Researcher: The target is a bacterial DUF1499 domain-containing protein: MAQKSKQGEALGLISNALSPCPDKPNCVCSSDKSDVNHYIDPLPLVHEDIANSLVILKEVIVEMNGTLQAESDDYLAATFTSAIFGFVDDLEIKIDSNQNLIHFRSASRMGHSDMGVNKKRVELLKQLYQQKLKEHY

The starting antibody Fv is: VH: QVQLQESGPGLVKPSQTLSLTCSFSGFSLTSPDIGVGWIRQPSGKGLEWLAHILGNDNKGYNPSLKSRLTISKDTSKNQVSLKITSVTAADTAVYFCARATAAIDTFDSWGQGTLVTVSS VL: DIQMTQSTSSLSASVGDRVTITCRASQSVNMNLNWYQQKPGKAVKLLIYWAISLESGVPSRFSGSGSGTDYTLTISSLQQEDFATYFCQQSFQLPLTFGQGTKLEIK

Structure prediction before any mutation:
Amino acid sequence: MAQKSKQGEALGLISNALSPCPDKPNCVCSSDKSDVNHYIDPLPLVHEDIANSLVILKEVIVEMNGTLQAESDDYLAATFTSAIFGFVDDLEIKIDSNQNLIHFRSASRMGHSDMGVNKKRVELLKQLYQQKLKEHY
Amino acid sequence: QVQLQESGPGLVKPSQTLSLTCSFSGFSLTSPDIGVGWIRQPSGKGLEWLAHILGNDNKGYNPSLKSRLTISKDTSKNQVSLKITSVTAADTAVYFCARATAAIDTFDSWGQGTLVTVSS
Amino acid sequence: DIQMTQSTSSLSASVGDRVTITCRASQSVNMNLNWYQQKPGKAVKLLIYWAISLESGVPSRFSGSGSGTDYTLTISSLQQEDFATYFCQQSFQLPLTFGQGTKLEIK
């Protein structure tokens, strides 16, 4: 299970947006409010400052033991692996400058249930991001 | 509702094999996102992780004791067993079993522990 | 192996006090840091996981902070039931390792 989980990749952007969640409980996303079973709130893009927000997000990801996998001007992909279980979860972030929002998608590569870890991880990331944002402004 | 209880011999002579059983209820050890671990605490000392086993039978051992440890499970009985070979007085401790979940990647429910004394 | 150090082995306090307990790792554990409460004759209780996240059913007077190598457990207003020994533990890598404990005693 853990070895097969390490072989995958994040889904990436489809039509310049994060992918919707599959019909599995091991995924959360902010891009579709009507998907109530997977929905998690996005964050605001403070000061319309995409570059600074990406710097802070990368710092938080590394602090949380994430490994950056891909980066563009408004997109990040990272992986998280557990020491006991060895599963790989994908975190994807898309900054939407038109709406001034930071969108998140977090999903397990394998299995059906994650026991809520993807939601908990995004909640922790948001908390750390907001704390670190206060330090930069 | 999650409960774990350790059982063991109480007293073991040096050089013998120590056998411990963790009996649990409130969950099944059949999923790769659930595990049971063993942790021990010598008198007046800190906690030491020994081993864990996951529902898919994946195992981890503390490398300082790895050659002496064997962990196994009986899913139908909701039991996990730990064997420690060639025991010495240094193995005298309270032994705990605990559940781990992928949700938080740590031990969220513990048994009350069982004392094992290694003495001649 | 990652050594976890709790510099204070024993701490005296009164009900109502704000108490802090510290934990230092020999290398960064990137917030893979947990706090446990141990009372004699009782099962060990998880309080905090991922350095700052409160386990379900744990009172809000408990909080965790820190990053990298330095972590703190705080009890904002000490209650009688909080007198216990507190351990930190890292989940960053195997072998999992614990601090030696800090015993919180009534003054």

Modeller: All structures and binding effects discussed here are computed predictions, not measurements.

Researcher: Numbering each chain sequentially, what does VH Ala100Tyr/VL Tyr49Trp do?

Modeller: Predicted binding is reduced. VH Tyr100 touches target Phe85 as alanine does, and VL Trp49 packs more fully against target Lys120. However, the pose shifts, and despite new contacts elsewhere, VH Asp33 and Ala103 lose target Met115. The larger rings may not fit the original arrangement.

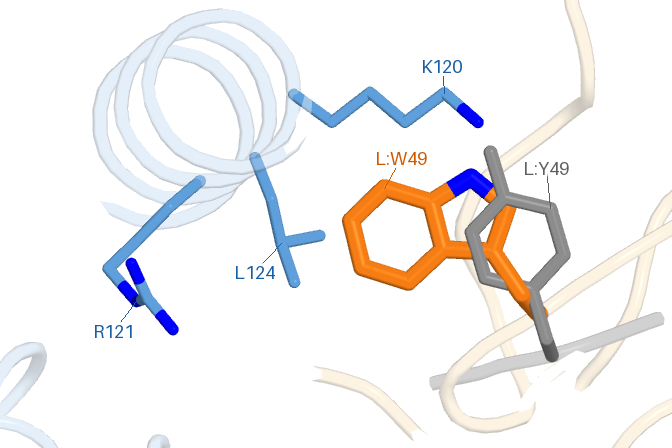
VL Tyr49Trp, with the old side chain gray, the new one orange, and target Lys120, Arg121 and Leu124 blue. Dashes in these pictures mark polar contacts in a single prediction; the text counts only contacts that most of the models share.

Researcher: What about VH Asp33Ser/Leu54Phe?

Modeller: This mutant is expected to be a far weaker binder. In the baseline, VH Asp33 rests against target Met115 and VH Leu54 against target Phe85. The mutant has no reliable placement, so contacts cannot tell us which mutation is responsible.

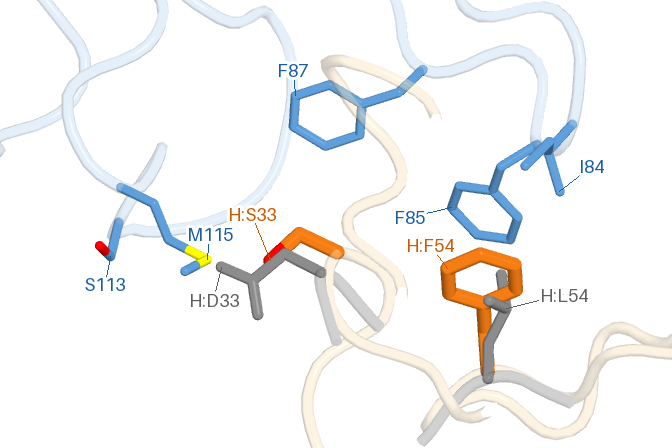
VH Asp33Ser/Leu54Phe with target Ile84, Phe85, Phe87 and Met115.

Researcher: And VL Asn30His/Phe92Glu?

Modeller: Predicted binding is essentially unchanged, so the baseline stays. Histidine preserves asparagine's hydrogen bond and packing with target Asn65, while glutamate replaces phenylalanine's packing there with a hydrogen bond. That target amide seems to accept varied partners.

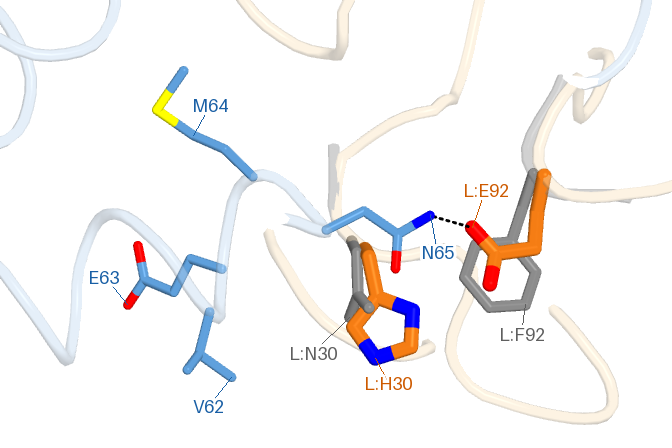
VL Asn30His/Phe92Glu with target Val62 through Asn65.

Researcher: How does VH Asp105Leu/VL Leu96Ile fare?

Modeller: It comes out far behind in the prediction, with no dependable pose. In the baseline, VH Asp105 touches target Ser82 and hydrogen-bonds to the backbone of target Ala83 and Ile84, while VL Leu96 packs against that isoleucine. A leucine side chain cannot make those bonds, though altered branching at VL 96 could also matter.

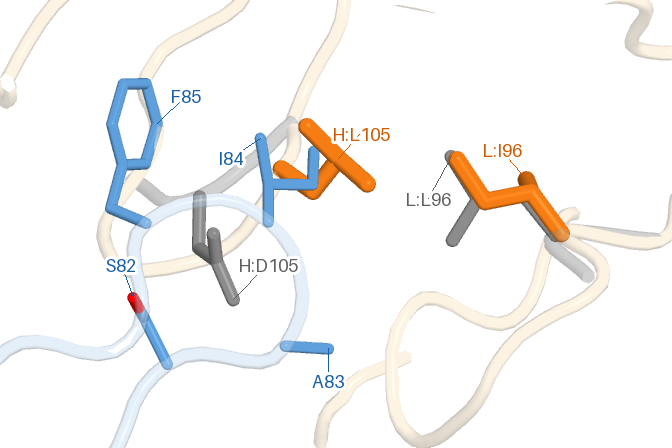
VH Asp105Leu/VL Leu96Ile laid onto the baseline pose, with target Ser82 through Phe85.

Researcher: What happens with VL Met31Val/Trp50Met/Phe92Arg?

Modeller: The combination is expected to hurt. VL Trp50 spans target Val117, Lys120, Arg121 and Leu124, whereas methionine reaches only the last two. VL Val31 trades target Glu63 and Leu128 for Met64. VL Arg92 hydrogen-bonds to target Asn65, but VL Asn30 stops doing so. Reduced coverage of the target's helices is a plausible cause.

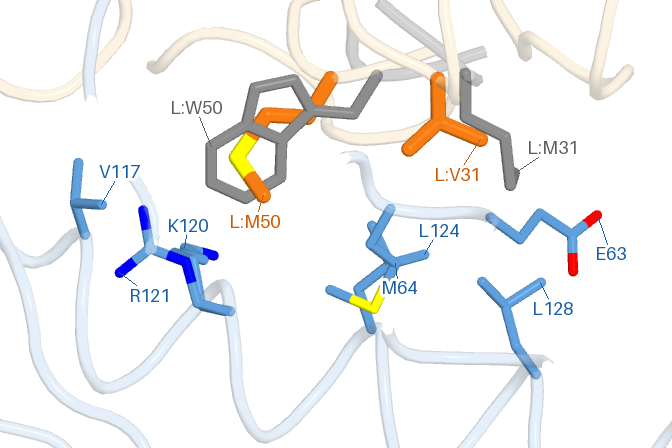
VL Met31Val/Trp50Met with target Glu63, Met64, Val117, Lys120, Arg121, Leu124 and Leu128.

Researcher: What about VH Pro32Val/Thr106Val/VL Ser91Leu?

Modeller: A weaker binder is expected. VH Val32 keeps target Phe87 and adds Met1, VH Val106 loses a marginal contact with target Ile84, and VL 91 still only grazes target Ala83. Some packing appears elsewhere, but VH Asp33 and Ala103 again leave target Met115, which may outweigh it.

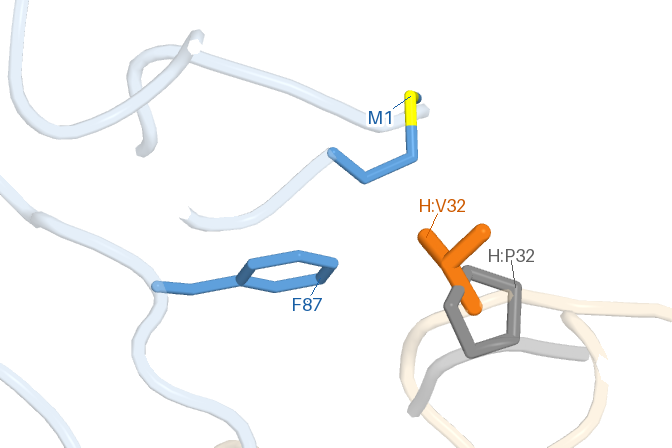
VH Pro32Val with target Met1 and Phe87.

Researcher: And VH Asp33Gly?

Modeller: Predicted binding is improved, making this the baseline. Aspartate packs against target Met115, whereas glycine only skims target Phe85, Phe87 and Met115. Meanwhile, VL Asn30 moves its hydrogen bond from target Asn65 to the Val62 backbone. Removing a charge beside hydrophobic residues may help, as may glycine's backbone freedom.

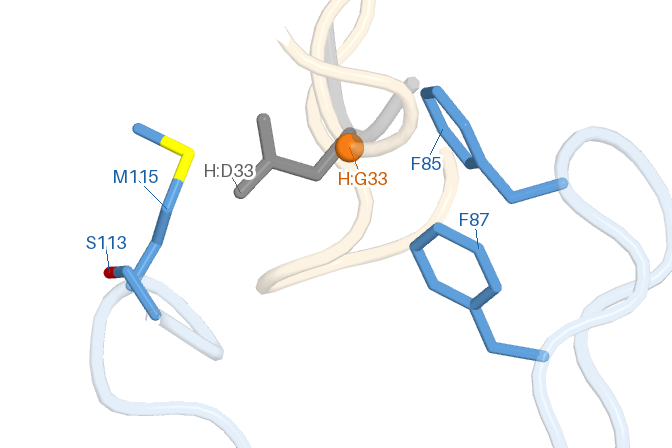
VH Asp33Gly with target Phe85, Phe87, Ser113 and Met115.

Researcher: What does VH Pro32Asp/VL Asn30Lys do on that background?

Modeller: It comes out ahead in the prediction, and both mutations carry forward. VH Asp32 retains proline's contact with target Phe87. VL Lys30 stays against target Asn65 but loses the bond to Val62. Elsewhere, VH Leu54 picks up target Ile84 and VL Ser67 picks up target Glu63. Contacts at the mutated positions do not explain the gain.

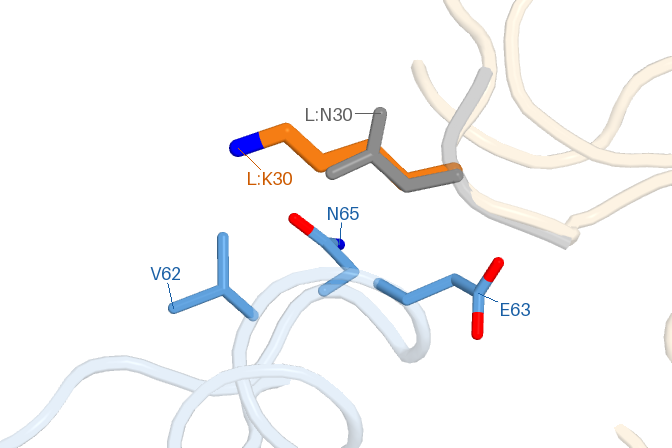
VL Asn30Lys with target Val62, Glu63 and Asn65.

Researcher: How about VH Asp32Ser/Ala102Val?

Modeller: This pair reduces predicted binding. VH Ser32 largely lets go of target Phe87. VH Val102 keeps target Phe85 and Phe87 and adds a hydrogen bond from its backbone to target Ser82. Its neighbours gain target Val117, but VH Leu54, Ala100 and Ala103 lose target Ile84, Phe85 and Met115, respectively. The added bond apparently does not cover those losses.

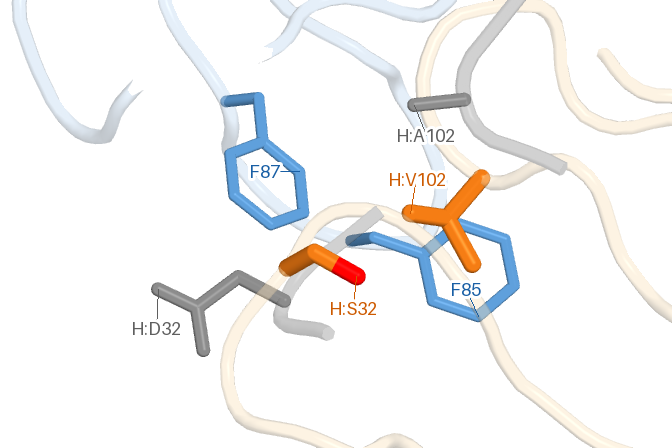
VH Asp32Ser/Ala102Val with target Phe85 and Phe87.

Researcher: And VH Leu54Trp/VL Met31Asn?

Modeller: Predicted binding is greatly reduced. Although larger, VH Trp54 keeps target Phe85 and loses Ile84. VL Asn31 gives up packing against target Glu63 and Leu128 for a hydrogen bond to the Glu63 backbone. Both mutants with an aromatic at VH 54 fall far behind, suggesting limited room, though neither isolates that change.

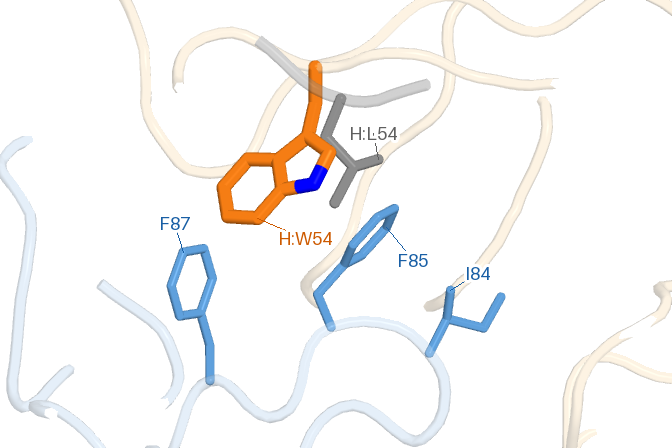
VH Leu54Trp with target Ile84, Phe85 and Phe87.

Researcher: What comes of VH Ala103Arg/VL Leu94Pro?

Modeller: It is expected to be a stronger binder and becomes the baseline. Where alanine touches target Met115, VH Arg103 forms a salt bridge with target Asp89, hydrogen-bonds to Ser108 and the Met110 backbone, and lies against Phe87, Asp114 and Val117. Its long stem and charged tip seem suited to this mixed surface. VL Pro94 packs against target Ala83 and Ile84, where leucine only brushes Ala83. The pose also shifts, and either mutation could contribute.

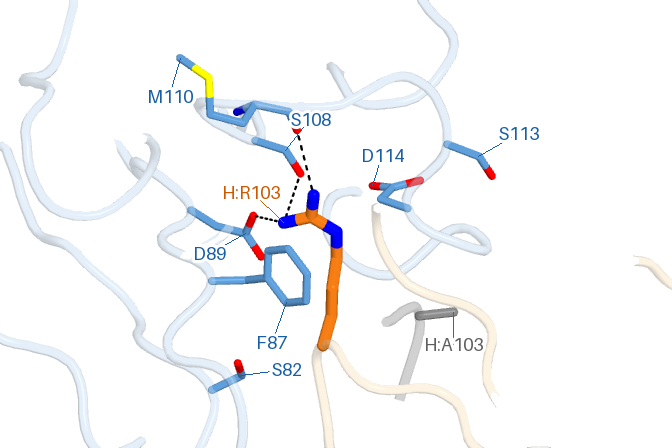
VH Ala103Arg, the old binder laid onto the new pose, with target Phe87, Asp89, Ser108, Met110 and Asp114.

Researcher: What about VH Gly60Ala/VL Ser91Trp/Phe92Leu?

Modeller: Together they are expected to help, and all three join the baseline. VH Ala60 turns a glancing contact with target Phe85 into packing, plausibly through its added methyl. VL Trp91, like serine, hardly reaches target Ala83, and VL Leu92 keeps target Asn65. VH Asp32 gains target Phe87, and VL Trp50 gains target Met64. VH Asp105 loses its bonds to the target backbone, so they appear dispensable here.

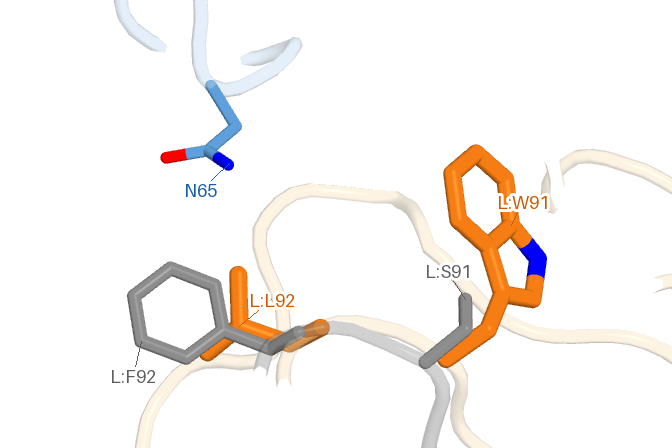
VL Ser91Trp/Phe92Leu with target Asn65.

Researcher: How does VH Asp32Tyr/VL Tyr49Arg compare?

Modeller: The prediction puts it behind. VH Tyr32 adds target Met110 and Gly111 to its Phe87 contact, but VL Arg49 loses most of tyrosine's packing against target Lys120, and VL Met31 leaves target Glu63. Placing arginine near lysine may introduce charge repulsion.

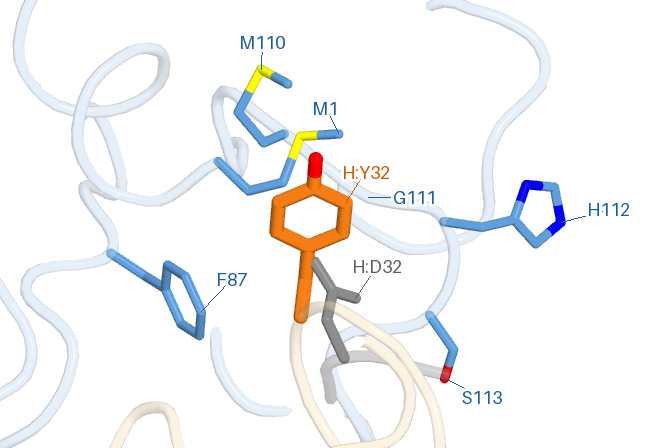
VH Asp32Tyr with target Phe87, Met110 and Gly111.

Researcher: And VH Asn58Thr/VL Pro94Thr/Leu96His?

Modeller: Expected binding is weaker. VH Thr58 still meets target Phe85, and both VL positions still meet target Ile84. However, VL Thr94 loses target Ala83 and VH Asp32 loses target Phe87. More polar side chains may be poorer partners for the target's hydrophobic Ala83 and Ile84.

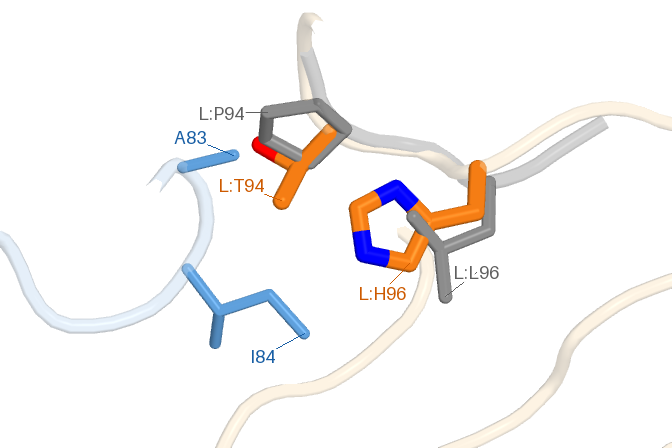
VL Pro94Thr/Leu96His with target Ala83 and Ile84.

Researcher: What does VH Arg103Trp/VL Ile52Leu/Leu96Tyr do?

Modeller: It is expected to hurt badly. VH Trp103 lies against target Asp114, Met115 and Val117 but lacks arginine's salt bridge and hydrogen bonds. VL Leu52 keeps target Leu124 and Leu128 while losing Gln127, and VL Tyr96 loses target Ile84. The missing polar network is a likely cost, though it cannot be separated from the others.

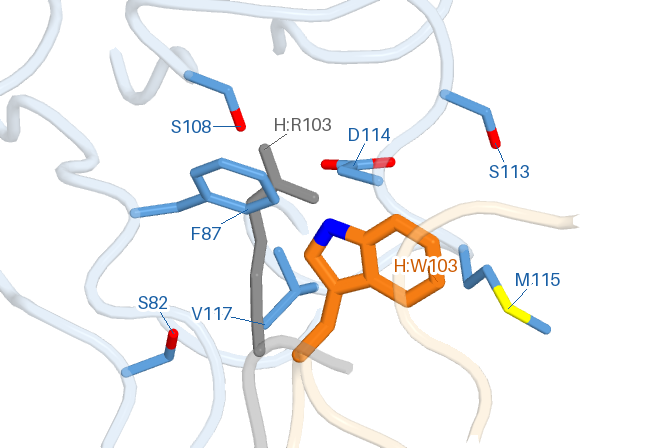
VH Arg103Trp with target Phe87, Ser108, Asp114, Met115 and Val117.

Researcher: Which design is best overall?

Modeller: The one carrying VH Pro32Asp/Asp33Gly/Gly60Ala/Ala103Arg and VL Asn30Lys/Ser91Trp/Phe92Leu/Leu94Pro. It comes out far ahead of the start in the prediction, with a confidently modelled interface.

Its sequence is: VH: QVQLQESGPGLVKPSQTLSLTCSFSGFSLTSDGIGVGWIRQPSGKGLEWLAHILGNDNKAYNPSLKSRLTISKDTSKNQVSLKITSVTAADTAVYFCARATARIDTFDSWGQGTLVTVSS VL: DIQMTQSTSSLSASVGDRVTITCRASQSVKMNLNWYQQKPGKAVKLLIYWAISLESGVPSRFSGSGSGTDYTLTISSLQQEDFATYFCQQWLQPPLTFGQGTKLEIK

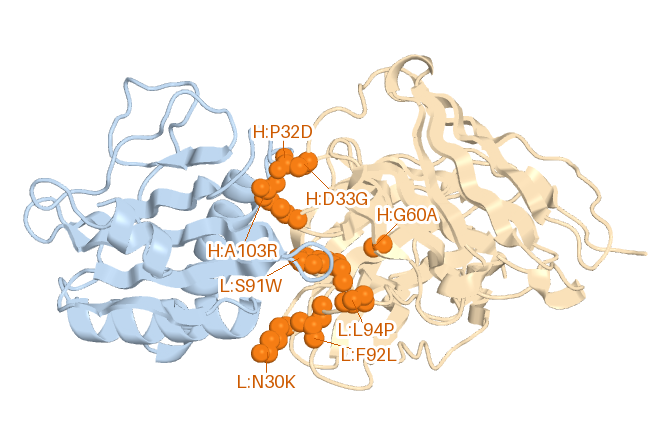
The final complex, target pale blue and binder pale orange, with side chains that differ from the start as orange spheres.

Researcher: What does this target want from a binder?

Modeller: The predictions favor compact, nonpolar side chains around the target's Ala83 to Phe87 stretch: VH Leu54, Ala60 and Ala102, and VL Pro94 and Leu96. They favor arginine at VH 103 to reach target Asp89 and Ser108, and glycine over aspartate at VH 33, the only mutation assessed alone. Along the target's helices, they favor broad packing from aromatic VL Tyr49 and Trp50 and hydrophobic VL Met31 and Ile52. VL 30 and 92, beside target Asn65, appear more permissive.

The cautions are inferred from combined mutations. The predictions disfavor aromatics at VH 54, a positive charge facing target Lys120, replacements for VL Leu96, and giving up broad packing merely to add a hydrogen bond.